# A nanobody against a Burkholderia GYD domain-containing protein

A tryptophan on a strand, beside a long helix of mixed charged and hydrophobic side chains, was the landmark of this site. Our target was a GYD domain-containing protein from Burkholderia, and our binder was a nanobody. Every structure and binding outcome here was computed, and none was measured.

The target sequence: MPTFVMLTRLSPDAVRTPEKLAELEHHAVHRLQKTCGQIEWLHNFALMGPHDYLDIFTAPDLDTAFRVSASMRTLGHASVEVFPAVEWKAFKALVASLD

The starting nanobody: QVKLQQSGGGLVQPGGSLRLSCAASESVSGVLAMGWYRQAPGNQRELVATIDDRGGLDYADSVKGRFTISRDNAKNTVYLQMNNLEPGDTAVYYCNLWISLADLQLGNYWGQGTQVTVSS

Predicted starting complex, target first:
């Protein structure tokens, strides 16, 4: 399945206590289960930069990836940016084929 | 690594019943949600039923009143009771588990799939 990278920035007024973060996880998982079908969540990280989270997931097609993006956006507490991605070895093979 | 083992599928006549089980290979903490999905040939995998860590339940409209999800937290097992089965319920059924790992990292896991066939 294609790979996607998602960067998340919580809104400035989002409360970041352990209880509120657990609430955000609960709602995010609920949305993903309800709206996105087959996805594989490969990695997630908290970040120290201007974005708060980085997630790496796979989805079967672009429609499903858009559903992930839209589902996170409609929760109302974050903005998300989603990027299609390929592994480095696959990218090198692509470049080699452009001769 | 958490593994999900499914059981309980098979062939049934219309109007029949089946109960699906999905057991985690080990005790897990931080379970956020468990659920059942299904996939018919040529279609995307779709949600059937979910149960969250607070006892919240959700069902696809097409199965409401016929299917019941439940779980046994002590056994890390989720069940799907399917009653009044119809030919349109024919699919491979997958269980799914979401967990919050110790540092707020999410994991999701899929079972191997179980065929349910409702003969017309």
């Amino acid at each position: 399945m294609p790979t996607f990278v998602m960067l998340t920035r919580l809104s400035p007024d989002a409360v970041r206590t352990p209880e509120k973060l657990a609430e955000l996880e609960h709602h995010a998982v609920h949305r993903l289960q309800k709206t996105c079908g087959q996805i594989e969540w490969l990695h997630n990280f908290a970040l120290m930069g201007p974005h708060d989270y980085l997630d790496i997931f796979t989805a079967p097609d672009l429609d499903t990836a858009f559903r992930v993006s839209a589902s996170m956006r409609t929760l109302g507490h974050a903005s998300v940016e989603v990027f299609p991605a390929v592994e480095w070895k696959a990218f090198k093979a692509l470049v080699a084929s452009l001769d | 690594q958490v593994k999900l083992q499914q059981s309980g599928g098979g062939l049934v006549q219309p109007g029949g019943s089946l109960r699906l089980s999905c057991a985690a290979s080990e005790s897990v903490s931080g379970v956020l949600a468990m659920g059942w999905y299904r996939q018919a040939p040529g279609n995307q995998r779709e949600l059937v039923a979910t149960i969250d860590d607070r006892g919240g339940l959700d069902y696809a409209d097409s199965v409401k009143g016929r299917f019941t999800i439940s779980r046994d937290n002590a056994k890390n097992t989720v069940y799907l009771q399917m009653n009044n089965l119809e030919p349109g319920d024919t699919a491979v059924y997958y269980c799914n588990l979401w967990i919050s790992l110790a540092d707020l990292q999410l994991g999701n896991y899929w079972g191997q799939g179980t065929q349910v066939t409702v003969s017309s």

Residues were numbered sequentially along each chain, without an antibody scheme. In the starting model, the binder's CDR1 and CDR2 loops met the target's helix, while CDR3 reached across to target Trp41 and Asn44. A script made each variant from the best design so far, which I'll call the parent.

## The CDR3 edge near target Asn44

We began with Gln105Asn in CDR3, where the glutamine only grazed target Asn44. The predicted effect on binding was favorable, and this variant became the parent. The shorter amide grazed the same residue, so the contacts did not explain the gain.

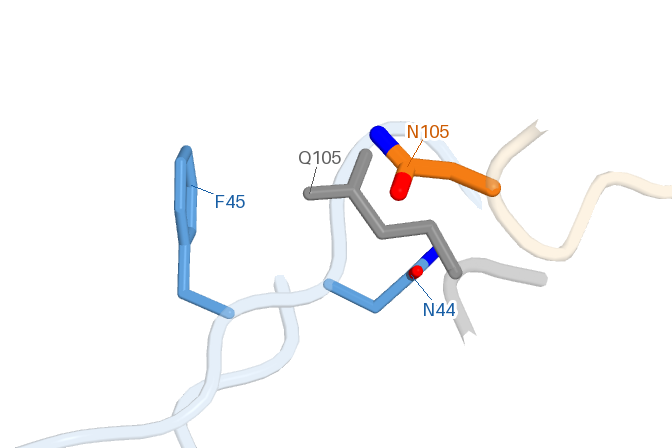
Gln105Asn beside target Asn44 and Phe45, with the old side chain gray, the new one orange and target residues blue. These views use one predicted model apiece and draw its polar contacts as dashes; the text follows the consensus of the predictions, so the two can differ.

## CDR1 and CDR2 along the helix

Next came Gly35Leu with Arg54Leu. In CDR1, Gly35 scarcely reached target Gln33; in CDR2, Arg54 formed a salt bridge with target Glu23 and rested against His26. As a result of the pair, predicted affinity roughly held, and the parent stayed. The binder shifted, setting Leu35 against target Gln33 and gaining CDR3 contacts, while Leu54 only brushed target His26. The added packing may have offset the lost charge pairing.

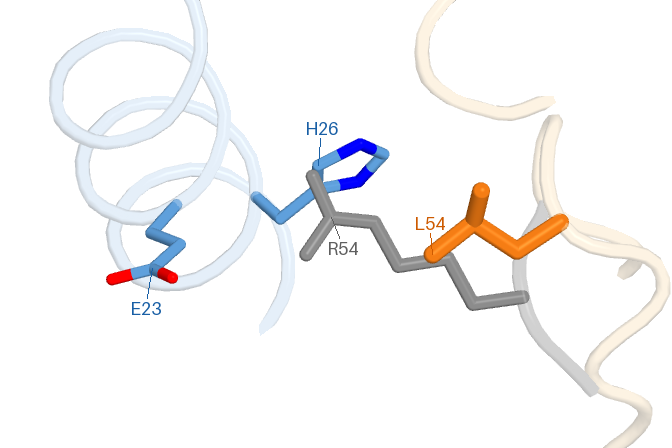
Arg54Leu beside target Glu23 and His26.

Another variant combined Leu32Glu with Arg54Ala, replacing that same arginine and a CDR1 leucine that lay against target Glu25 and Val29. With both introduced, the computed verdict for binding was impairment. Binder Glu32 sat near the like charge of target Glu25, and Ala54 had no stable contact. Repulsion, the missing salt bridge or both could have been responsible.

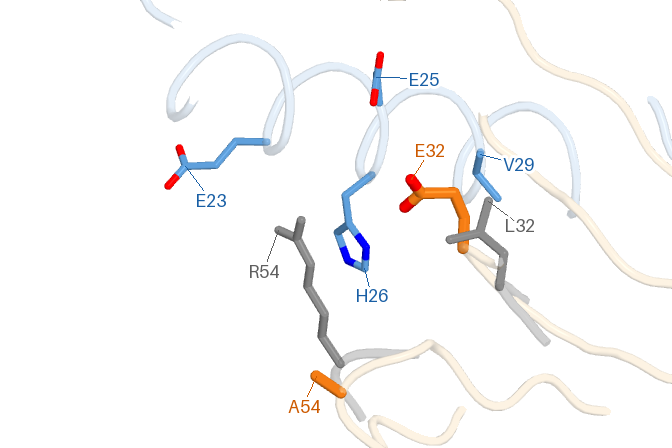
Leu32Glu and Arg54Ala with target Glu23, Glu25, His26 and Val29.

Ala33His changed a CDR1 residue in faint contact with target Val29 and Gln33. In the model, this variant looked like a worse binder than the parent. The histidine pressed against both and against target His30, but binder Asp52 lost target His26. Perhaps the ring disturbed the neighboring CDR2.

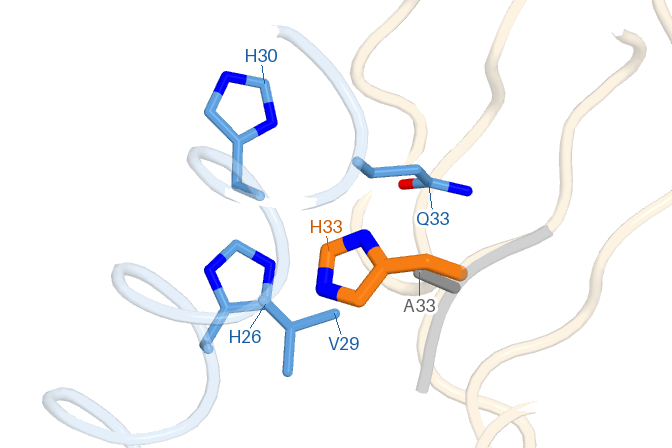
Ala33His among target His26, Val29, His30 and Gln33.

Gly35Tyr put an aromatic ring where the glycine had skimmed target Gln33. Its predicted effect on binding was strongly unfavorable. The tyrosine met that glutamine, which gained hydrogen bonds from binder Tyr37 and Asn96 but lost binder Thr50. The ring may have been too bulky, forcing a rearrangement that the new bonds could not repay.

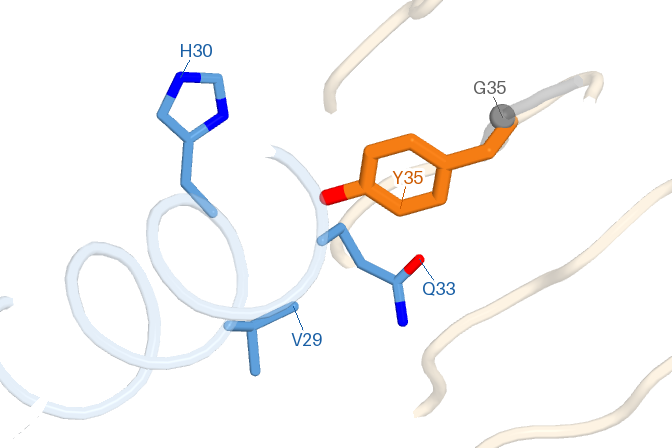
Gly35Tyr near target Val29, His30 and Gln33.

## The helix and its neighboring strand

In CDR3, Leu106Val replaced a leucine that touched target Val29 and Trp41 and made a backbone hydrogen bond to Asn44. As a result, predicted affinity decreased. Valine kept the backbone bond but leaned on target Glu25 instead. It was probably too short to span the hydrophobic surface between helix and strand.

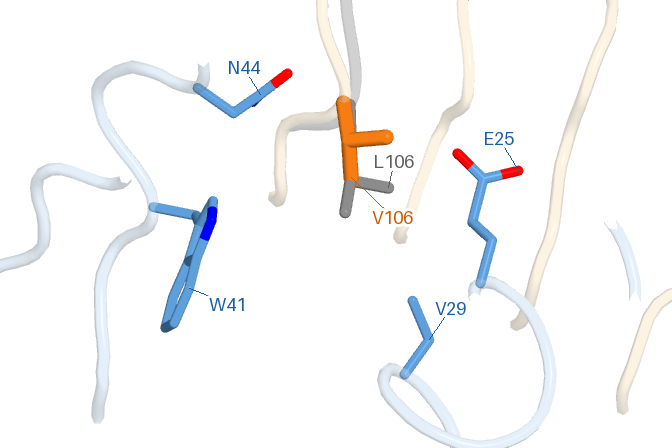
Leu106Val with target Glu25, Val29, Trp41 and Asn44.

Ala33His then returned alongside Asp53Tyr. The alanine had lightly touched target Val29 and Gln33, and the CDR2 aspartate had hydrogen-bonded to target His26. With these introduced, the computed verdict was essentially no change in binding, so the parent remained. In a shifted pose, binder His33 took over the bond to target His26, and the new tyrosine lay against target Ala22 and His26. Since the histidine alone had fared worse, the tyrosine apparently compensated for it.

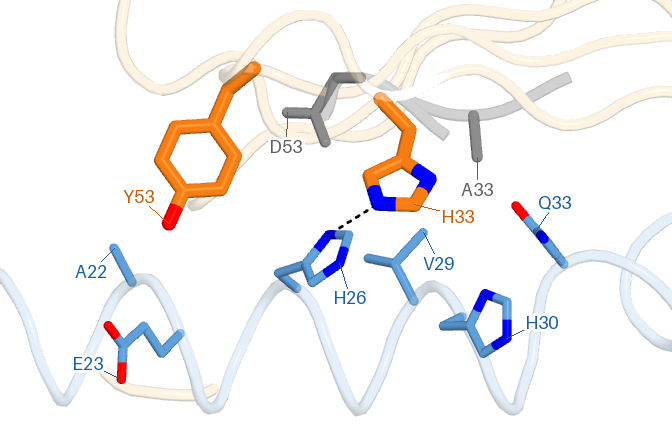
Ala33His and Asp53Tyr with target Ala22, Glu23, His26, Val29, His30 and Gln33.

Trp98Ala changed the CDR3 tryptophan that lay against target Val29, Leu32, Gln33, Ile39 and Trp41. This variant was predicted to be a far worse binder than the parent. It could not be placed reliably on the target, leaving no new contacts to read. The broad indole ring likely anchored the interface across helix and strand, as a methyl group could not.

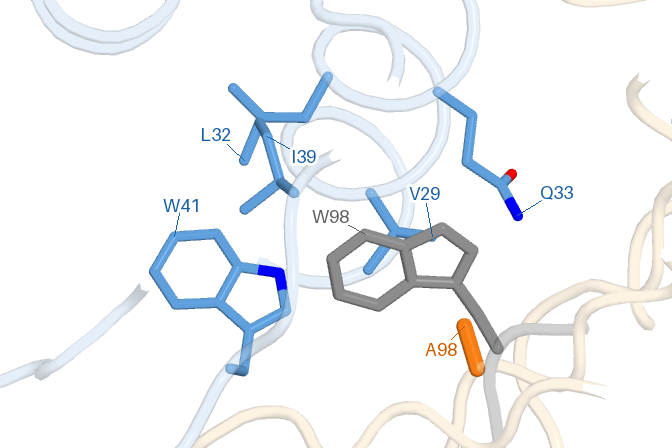
Trp98Ala with target Val29, Leu32, Gln33, Ile39 and Trp41.

## Around the target's acidic residues

Gly35Tyr and Arg54Leu were then paired, replacing the glycine near target Gln33 and the arginine that engaged target Glu23 and His26. The predicted effect on binding was strongly unfavorable, and no dependable pose emerged. The tyrosine was the likelier cause: it had fared very badly alone, whereas Arg54Leu had been tolerated beside Leu35.

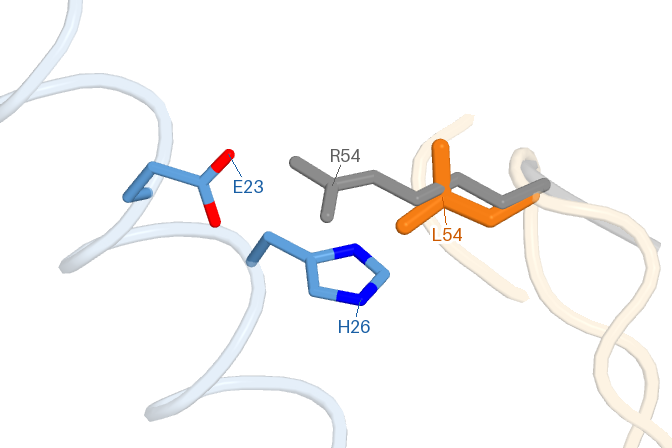
Arg54Leu near target Glu23 and His26, with the variant laid onto the parent's pose.

Ser100Pro changed a CDR3 serine that hydrogen-bonded to target Glu25. As a result, modelled affinity fell. Proline found no lasting contact. It had neither a hydroxyl nor a backbone NH to offer the carboxylate, which plausibly explained the loss.

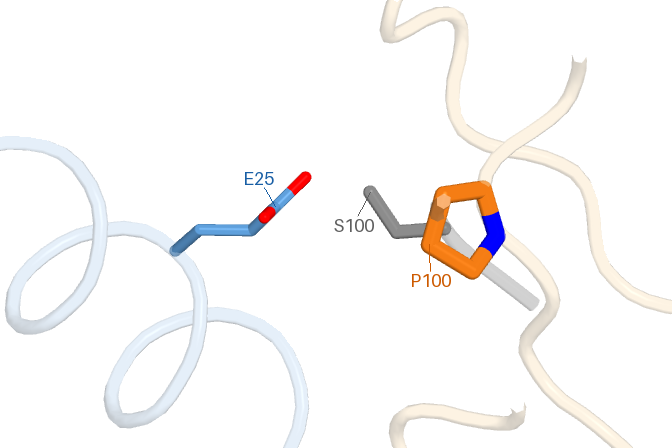
Ser100Pro beside target Glu25.

Asn105Arg lengthened the binder residue that grazed target Asn44. With arginine introduced, the predicted verdict for binding was impairment. It formed a salt bridge with target Asp55 and touched Glu25, Asn44 and Tyr53. However, binder Leu106 lost target Val29, and binder Asn108 lost target Glu40 and its bond to the Ile39 backbone. The new salt bridge seemed to come at the expense of the rest of the loop.

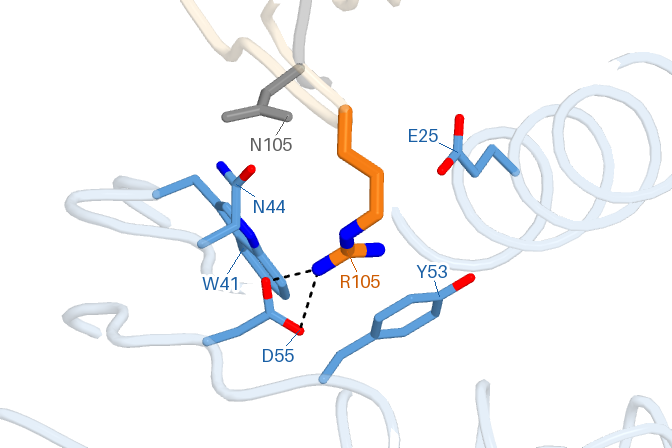
Asn105Arg with target Glu25, Trp41, Asn44, Tyr53 and Asp55, the old binder laid onto the new pose.

## The CDR3 tip and its flanks

Asp103Pro came together with Gly107Arg. The aspartate had no settled partner, and the glycine just reached target Trp41. In the model, this variant looked like a better binder than the parent, and both changes were carried forward. Pro103 nestled against target Val15 and Leu21, with a backbone hydrogen bond to Tyr53, while Arg107 lay along target Trp41 and Asn44. CDR2 gained hydrogen bonds, although binder Trp98 lost some packing. Proline may have shaped the loop to suit a hydrophobic patch, but neither change was tested alone.

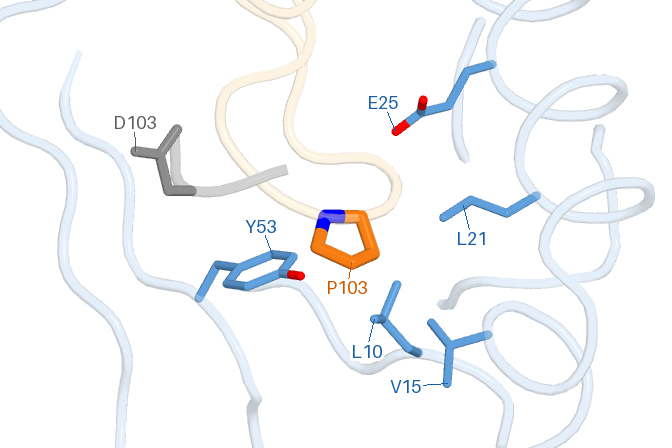
Asp103Pro with target Leu10, Val15, Leu21, Glu25 and Tyr53, the old binder laid onto the new pose.

On this new parent, Arg107Thr replaced the arginine lying along target Trp41 and Asn44. The predicted effect on binding was about null, and arginine was retained. Threonine still touched target Trp41, suggesting that the position needed neither a long side chain nor a positive charge.

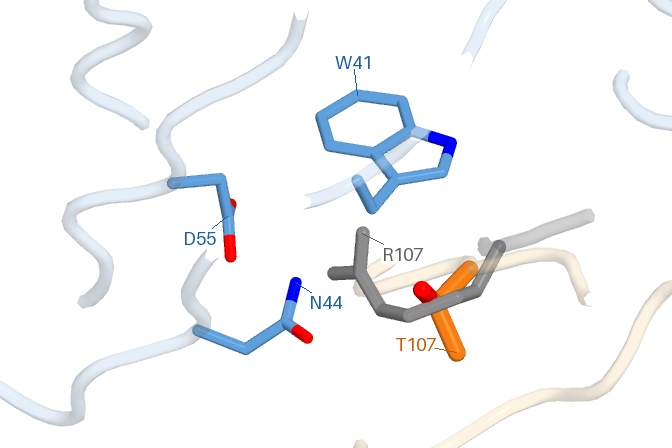
Arg107Thr with target Trp41, Asn44 and Asp55.

Leu101Phe and Leu104Asp followed. Leu101 had touched target Asn44; Leu104 had sat among target Leu10, Leu24, Glu25 and Met72, its backbone bonded to Glu25. As a result of these changes, predicted affinity decreased. The pose moved, Phe101 merely brushed target Glu25, and Asp104 held no stable contact. A carboxylate probably suited that largely hydrophobic pocket poorly, though the phenylalanine may have contributed.

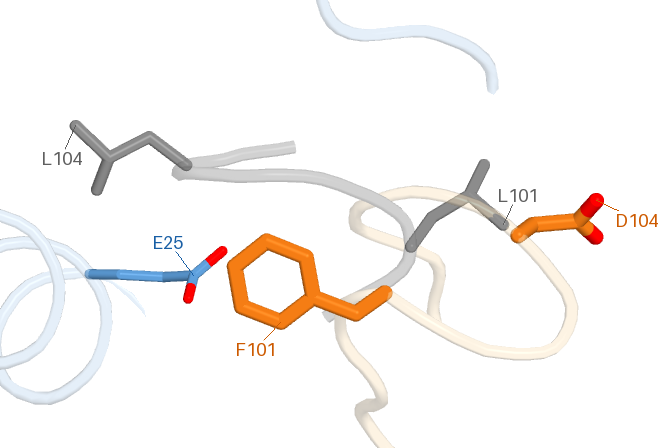
Leu104Asp and Leu101Phe near target Glu25, the old binder laid onto the new pose.

Pro103Ile exchanged the proline that met target Val15 and Leu21 and bonded through its backbone to Tyr53. With isoleucine introduced, the computed verdict was weaker binding. It kept that bond and touched target Leu10 and Leu21, but binder Leu104 traded target Glu25 and Met72 for His77, and binder Leu106 lost target Val29. Hydrophobicity alone seemed insufficient; proline's ring may have positioned its neighbors.

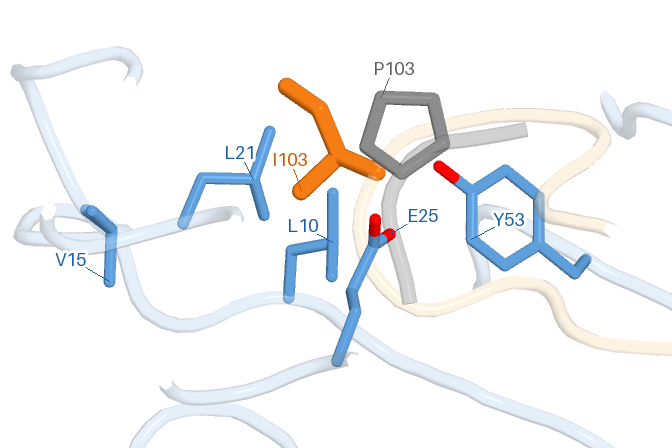
Pro103Ile with target Leu10, Val15, Leu21, Glu25 and Tyr53.

## The histidine face of the helix

In CDR2, Asp52Tyr changed an aspartate that touched and hydrogen-bonded to target His30. The modelled variant looked like neither a better nor a worse binder than the parent, and was set aside. Tyrosine covered target Val29 and His30 and bonded to Gln33, while binder Arg54 lost its bonds to target Glu23 and His26. Gains and losses apparently cancelled.

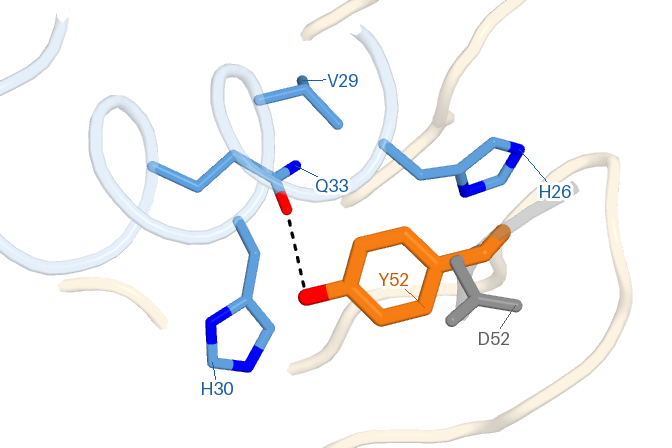
Asp52Tyr with target His26, Val29, His30 and Gln33.

Met34Asn altered a CDR1 residue in marginal contact with target Gln33. Its predicted effect on binding was essentially null, and methionine stayed. Asparagine made the same faint contact, so this side chain probably contributed little to the interface.

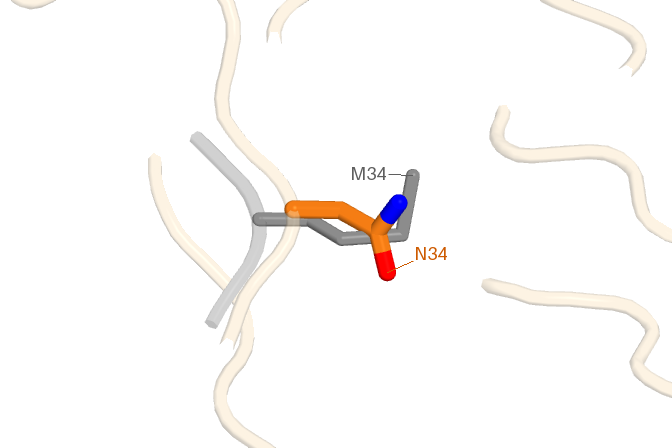
Met34Asn, with no target residue close enough to be drawn.

Arg54Thr changed only the arginine, which in this parent paired with target Glu23 and both touched and hydrogen-bonded to His26. As a result, predicted affinity dropped. Threonine hardly reached target His26, binder Asp52 lost target His30, and binder Leu106 lost target Val29. Arginine's reach and charge likely helped seat CDR2, although earlier variants suggested that new contacts elsewhere could substitute.

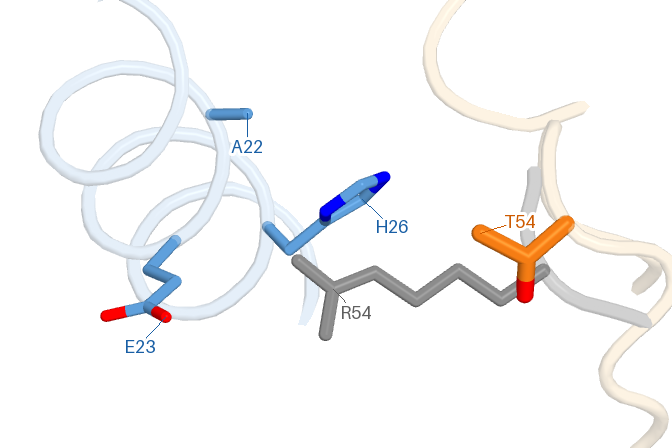
Arg54Thr with target Ala22, Glu23 and His26.

## The strands around target Asp55

Asn105Gln restored the starting residue, at a point when the asparagine touched target Tyr53 and hydrogen-bonded to Asp55. With glutamine introduced, the predicted verdict for binding was improvement, and the change was kept. Glutamine preserved those contacts and also bonded to the backbone of target Phe45, while binder Trp98 regained target Trp41. The opposite change had helped earlier, so the extra methylene probably became useful only once Pro103 and Arg107 were in the loop.

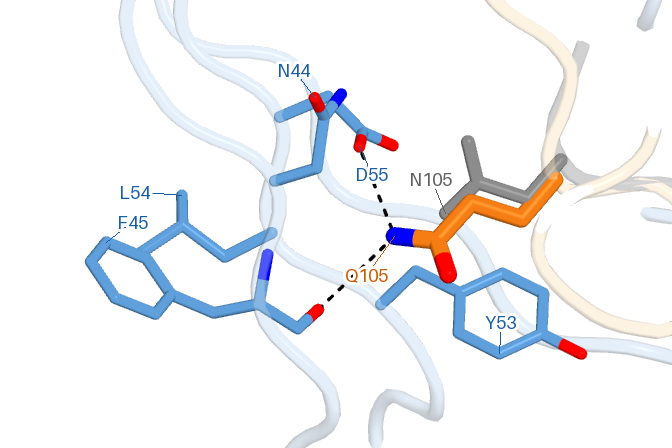
Asn105Gln with target Asn44, Phe45, Tyr53, Leu54 and Asp55.

## The whole interface

That variant was the best design overall: QVKLQQSGGGLVQPGGSLRLSCAASESVSGVLAMGWYRQAPGNQRELVATIDDRGGLDYADSVKGRFTISRDNAKNTVYLQMNNLEPGDTAVYYCNLWISLAPLQLRNYWGQGTQVTVSS

It differed from the start only by Asp103Pro and Gly107Arg, yet it was predicted to bind far better, with a confidently modelled interface.

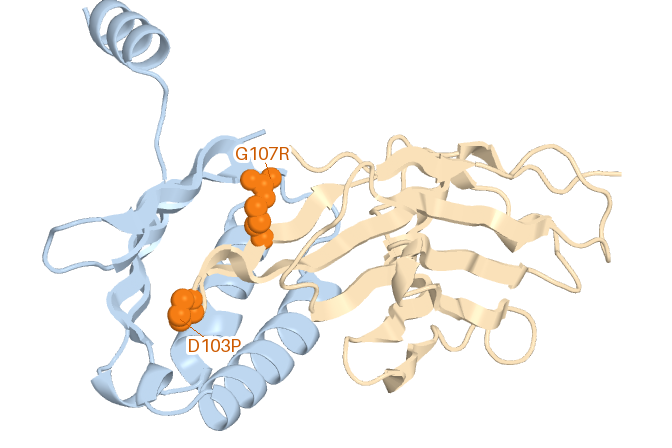
The final complex, with the target pale blue, the binder pale orange and the side chains that differ from the start as orange spheres.

So what did this target want? The predictions favored an interface carried by the binder's CDR3: a large aromatic at 98, a hydrogen-bond donor at 100 for target Glu25, proline at 103 against target Val15 and Leu21, and leucine at 106 and probably 104 for hydrophobic packing. In that loop, they preferred glutamine at 105 to reach the target's strands, while either arginine or threonine served at 107 against target Trp41. Along the helix, they favored binder Arg54 opposite target Glu23, and keeping binder Leu32, Ala33 and Gly35.

They argued against tyrosine at binder position 35, an uncompensated histidine at 33, proline at 100, arginine at 105 and shortening 98 or 106. Acids at 32 and 104 also looked unfavorable, though each was seen only in a pair. Extra contacts alone were no guarantee of better predicted binding, because a side chain that gained them often cost its neighbors theirs.